Side-chain swaps in a minibinder for a MOSC domain protein

The target is a MOSC domain-containing protein from Intrasporangiaceae.

Target sequence: MSAELPPHVTEIRIYPVKGEPGQVLEDVEVEAGGLAGDRRKKAALHLVSVEEDVATHPRANLVVATPTALLEASVGQRLRIGGAEVFVTGKPSGCPGVYADVVAPGSLRVGDVLLAVGAGETAAPTA

Starting binder: MLSKDDLSEAQAALMNVIWFIAGLPGKKIKEFYEEMDEIFAQEWSDEIVREAYSAIRRFVEEFPQYRKDLEPELETYERLIKKLQ

All structures here are computed rather than measured, as is every verdict on whether a swap helps, hurts or preserves binding.

The first step is Y33T, at a tyrosine in the binder's second helix that rests on target L70. Does it strengthen or weaken the complex? It is predicted to do neither, and the starting binder remains the parent sequence. T33 makes no lasting contact, while binder W19 gains contact with target S74 and loses a hydrogen bond to target T66. The tyrosine's packing seems dispensable.

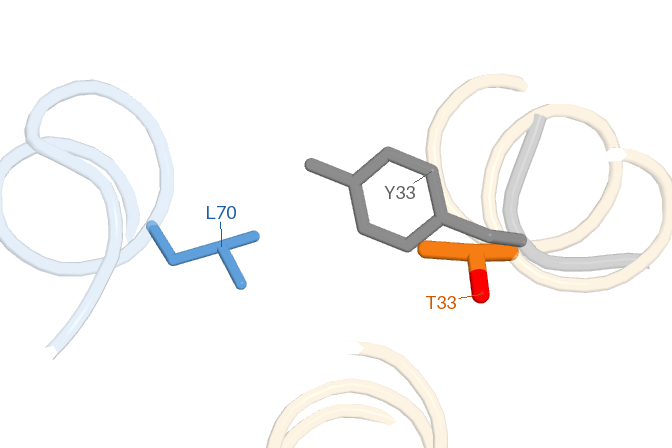
Y33T is shown beside target L70, with the old side chain gray, the new one orange and the target blue. Dashes in these pictures mark polar contacts in a single prediction; the text goes by what most predictions agree on, which may be fewer bonds.

Binder A12, in the first helix, sits against target A116 and V117. After A12V, how well does this binder bind? Far less well than before, by prediction. The variant cannot be placed reliably on the target. Valine is bulkier than alanine and less suited to a helix, and either could spoil a close fit.

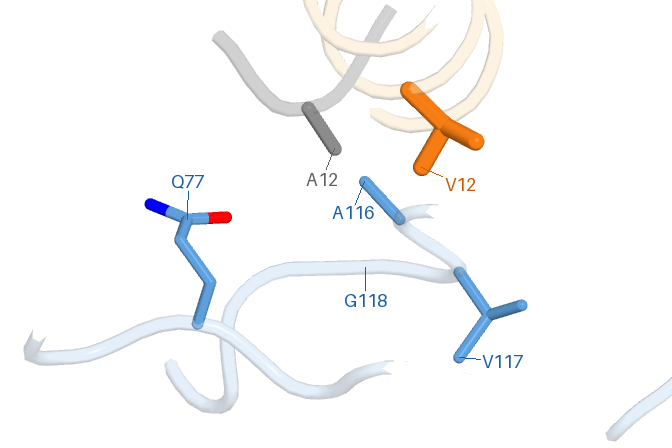
A12V is shown with target Q77, A116, V117 and G118.

L24H replaces a binder loop leucine that grazes target S2. Is this variant a weaker or stronger partner? Apparently neither, as modelled, so the leucine stays. H24 lies against target E4, suggesting that one peripheral contact near the target's N-terminus serves about as well as another.

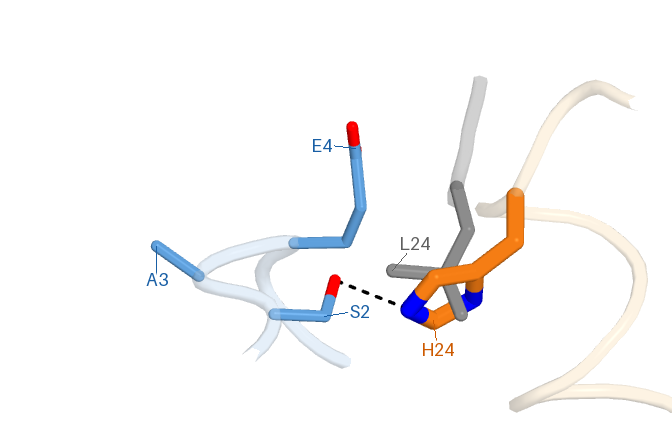
L24H is shown with target S2, A3 and E4.

Next along the binder's loop, P25 has no stable contact with the target. True or false: the P25I variant binds less tightly than the parent sequence does. True, it is predicted to bind far less tightly. No dependable complex emerges, and the contacts do not explain why.

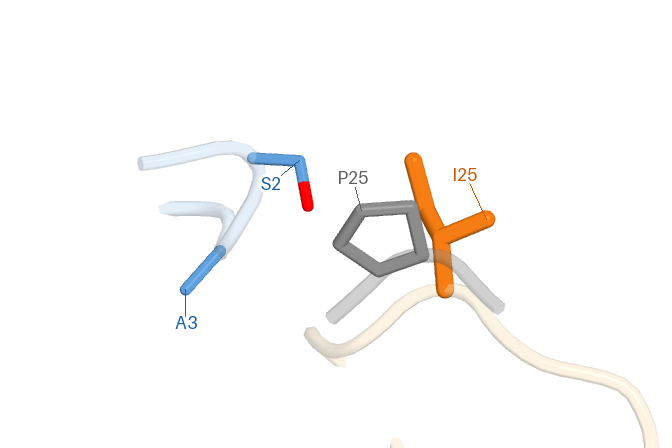
P25I is shown with target S2 and A3.

In the binder's first helix, N16 lies against target L115 and A116 and hydrogen-bonds to the latter's backbone. Does N16G strengthen or weaken the complex? It greatly weakens the predicted complex, leaving the binder's position uncertain. Glycine has no side chain to supply the packing or the hydrogen bond, and it may also loosen the helix.

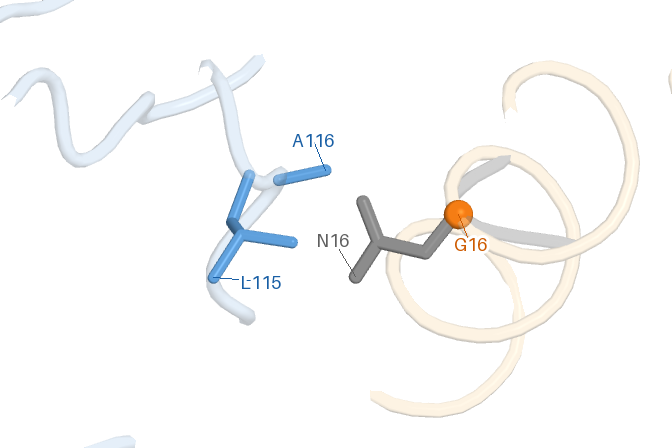
N16G is laid onto the parent's pose beside target L115 and A116.

Binder M15, also in the first helix, touches target A73, S74 and A116. After M15I, how well does this binder bind? Much less well, the prediction says, with no convincing binding arrangement. Both residues are hydrophobic, but the shorter, branched isoleucine probably cannot follow methionine's flexible path across this surface.

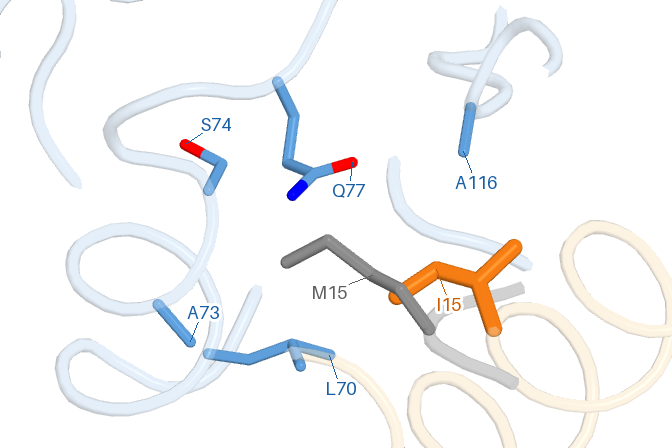
M15I is shown with target L70, A73, S74, Q77 and A116.

N16F puts an aromatic ring in place of the binder asparagine that touches target L115 and bonds to the backbone of target A116. Is this variant a weaker or stronger partner? Far weaker, it appears from the computation, which finds no trustworthy placement. Since both glycine and phenylalanine fare badly, the position likely needs a modest side chain that can make the hydrogen bond.

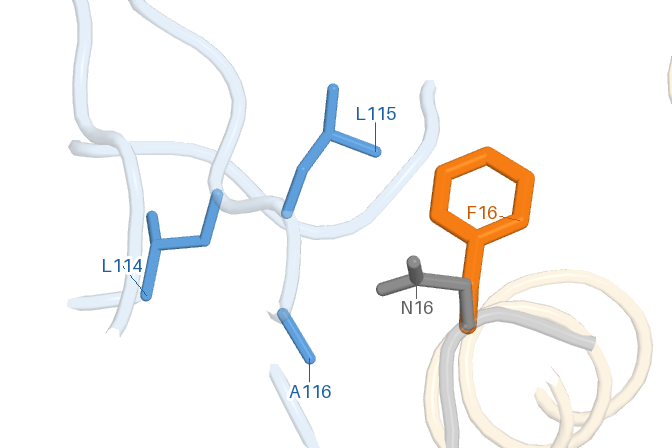
N16F is laid onto the parent's pose beside target L114, L115 and A116.

W19, in the binder's first helix, nestles among target P7, L70, L79, L114 and L115 and hydrogen-bonds to target T66. True or false: the W19F variant binds less tightly than the parent sequence does. False; it is predicted to bind far more tightly, and it becomes the parent sequence. F19 keeps those hydrophobic partners without the hydrogen bond. Binder S8, M15 and A22 also gain packing against target A119, Q77 and P67, respectively. The smaller ring may fit this nonpolar pocket better, letting the whole helix settle against the target.

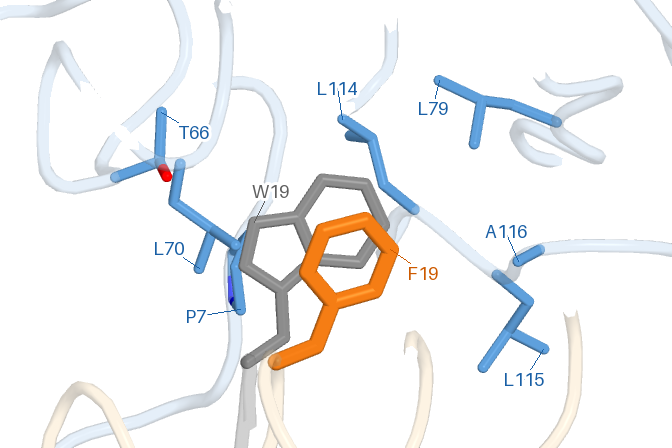
W19F is shown with target P7, T66, L70, L79, L114, L115 and A116.

In this parent sequence, E9 of the first helix only brushes target G118. Does E9P strengthen or weaken the complex? It is predicted to weaken it greatly. P9 makes glancing contact with target G118 and A119, so little changes there. The likelier cause lies within the binder, since proline lacks the backbone NH that helical hydrogen bonding requires.

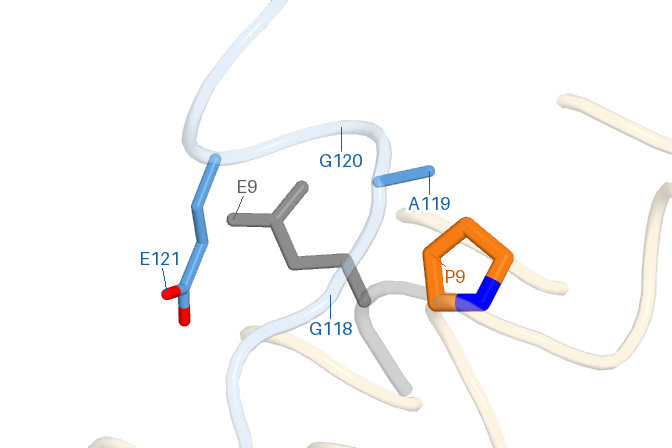
E9P is shown with target G118, A119, G120 and E121.

Binder D5, early in the first helix, skims target A119 and G120. After D5E, how well does this binder bind? It is expected to bind about as well as before, and the swap is not kept. E5 has no persistent target contact, and binder A22 loses its packing against target P67. The charge is conserved, and these lost contacts apparently matter little.

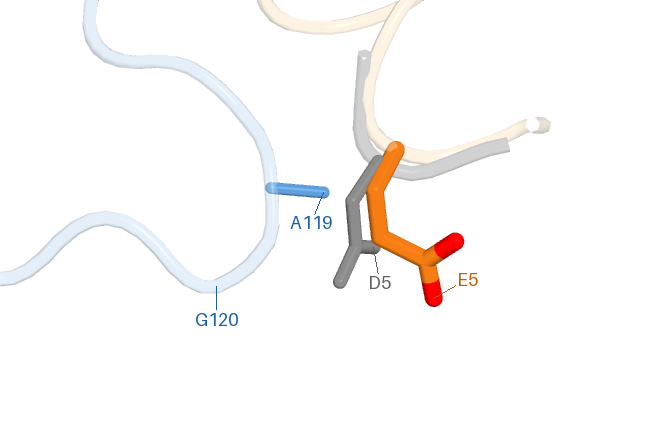
D5E is shown with target A119 and G120.

A12G removes the binder methyl group that meets target A116 and V117. Is this variant a weaker or stronger partner? Much weaker, as computed, with no well-defined bound position. Glycine gives up packing and makes a helix more flexible. Together with the valine result, this suggests that alanine offers both the size and the helical preference the site needs.

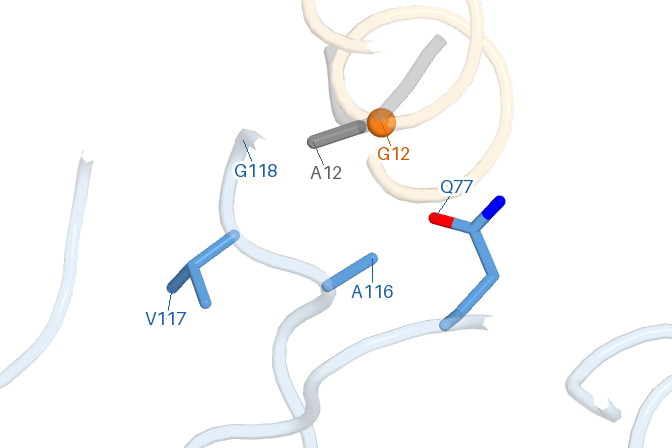
A12G is shown with target Q77, A116, V117 and G118.

Binder F19 occupies the pocket formed by target P7, L70, L79, L114 and L115. True or false: the F19I variant binds less tightly than the parent sequence does. True, its predicted binding is far weaker, and no reliable complex is found. Hydrophobicity alone seems insufficient. Isoleucine probably cannot fill the space as a flat ring does, while tryptophan may be somewhat too large.

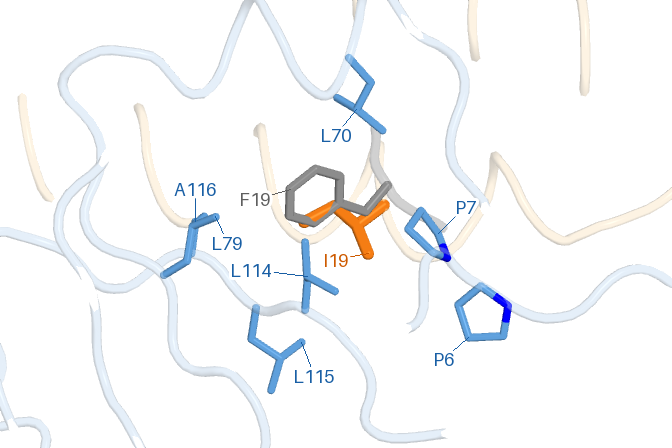
F19I is shown with target P6, P7, L70, L79, L114, L115 and A116.

Binder Q11, in the first helix, makes only faint contact with target Q77. Does Q11H strengthen or weaken the complex? It weakens the modelled complex. H11 forms a hydrogen bond to target Q77, but binder F40 loses its packing against that same residue, and binder A22 parts from target P67. The new bond may come at the expense of more useful packing.

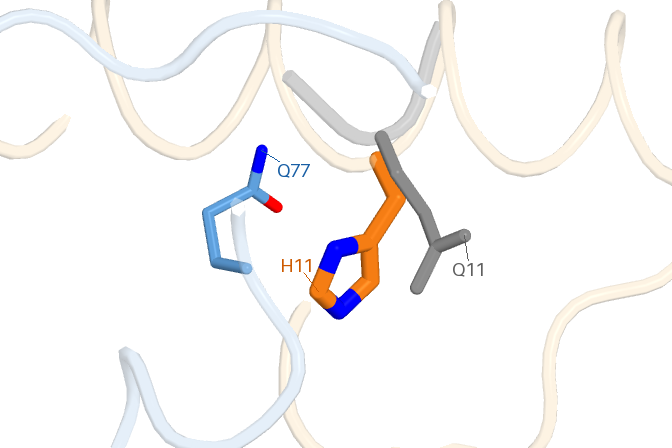
Q11H is shown with target Q77.

Binder M15 now reaches across target A73, S74, Q77 and A116. After M15A, how well does this binder bind? Far less well, according to the prediction, which cannot settle on a placement. Alanine suits a helix, so the loss points to missing reach and packing, a shortcoming isoleucine may share.

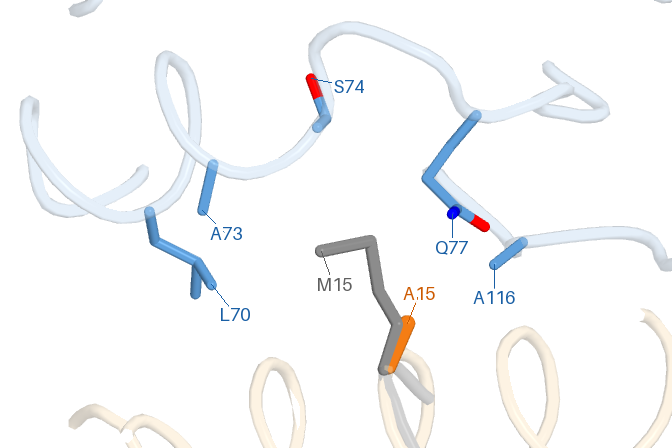
M15A is laid onto the parent's pose beside target L70, A73, S74, Q77 and A116.

P25N changes the binder loop proline, which still has no regular target partner. Is this variant a weaker or stronger partner? Apparently neither, by computation, so the proline stays. N25 hydrogen-bonds to target E4 without evident benefit. Proline is thus not essential, and the loop may adopt a turn that accommodates proline or asparagine more readily than isoleucine, although isoleucine was tried in a different parent sequence.

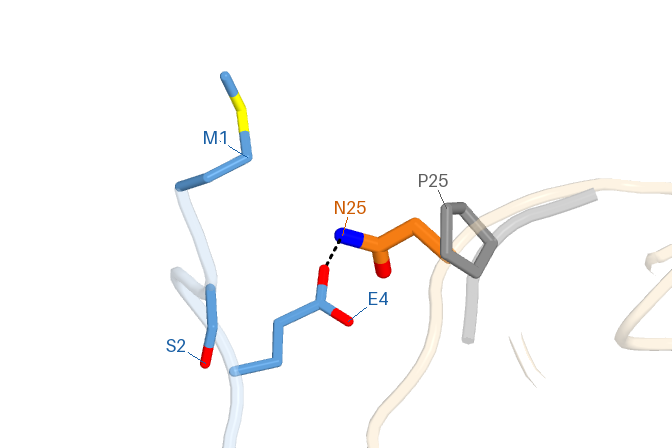
P25N is shown with target M1, S2 and E4.

Binder A22, near the end of the first helix, leans on target P67. True or false: the A22S variant binds less tightly than the parent sequence does. False; it is predicted to bind more tightly, and W19F/A22S becomes the parent sequence. S22 touches the same target proline, so the contacts leave the gain unexplained. A small polar group may simply suit the edge of the interface.

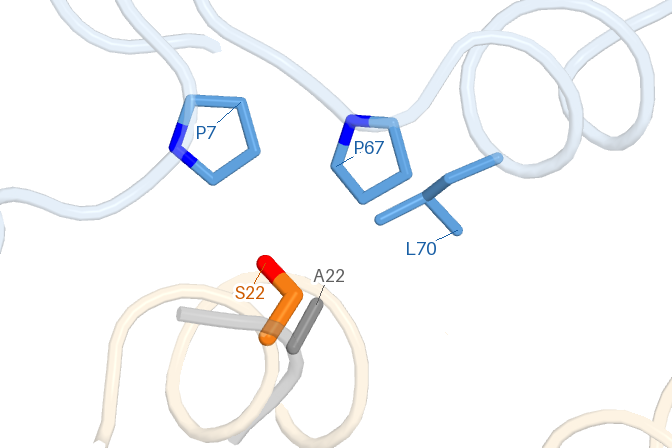
A22S is shown with target P7, P67 and L70.

Binder D37, in the second helix, makes no sustained contact with the target. Does D37M strengthen or weaken the complex? It strengthens the predicted complex, and the swap is kept. M37 settles against target A69 and L70, and binder Y33 gains contact with target P67. Replacing a short, charged side chain with a long, nonpolar one probably extends the hydrophobic interface along the target's helix.

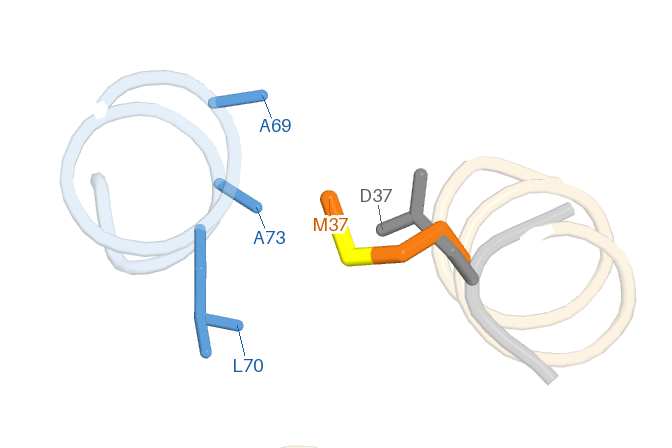
D37M is shown with target A69, L70 and A73.

The best design from these steps is W19F/A22S/D37M, predicted to bind far better than the starting binder and with a confidently modelled interface.

Its sequence: MLSKDDLSEAQAALMNVIFFISGLPGKKIKEFYEEMMEIFAQEWSDEIVREAYSAIRRFVEEFPQYRKDLEPELETYERLIKKLQ

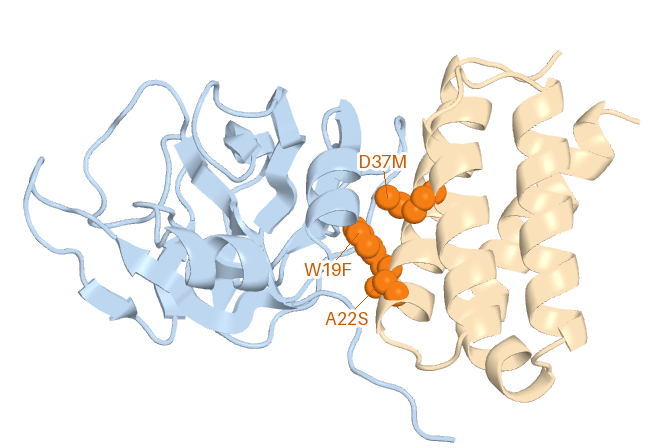
The whole complex is shown with the target pale blue, the binder pale orange and the W19F/A22S/D37M side chains as orange spheres.

The predictions favor a binder whose first helix carries the interface through positions 12, 15, 16 and 19. They call for alanine at 12 against target A116 and V117, a long, flexible methionine at 15 across target A73, S74, Q77 and A116, and asparagine at 16 to bond with the backbone of target A116. At 19, phenylalanine suits the target's leucine-rich pocket far better than tryptophan or isoleucine. Around this core, they favor serine at binder position 22 beside target P67 and methionine at 37 against target A69 and L70. Binder S8, I18 and F40 also make contacts, though no swap tests them.

The changes to avoid, by these predictions, are glycine or added bulk at binder positions 12 and 16, shorter side chains at 15, proline at 9, histidine at 11 and isoleucine at 25. Positions 5, 24 and 33 tolerate the swaps tried. Added hydrogen bonds at the margins bring no predicted gain, and this target appears above all to reward side chains shaped to fit its nonpolar surface.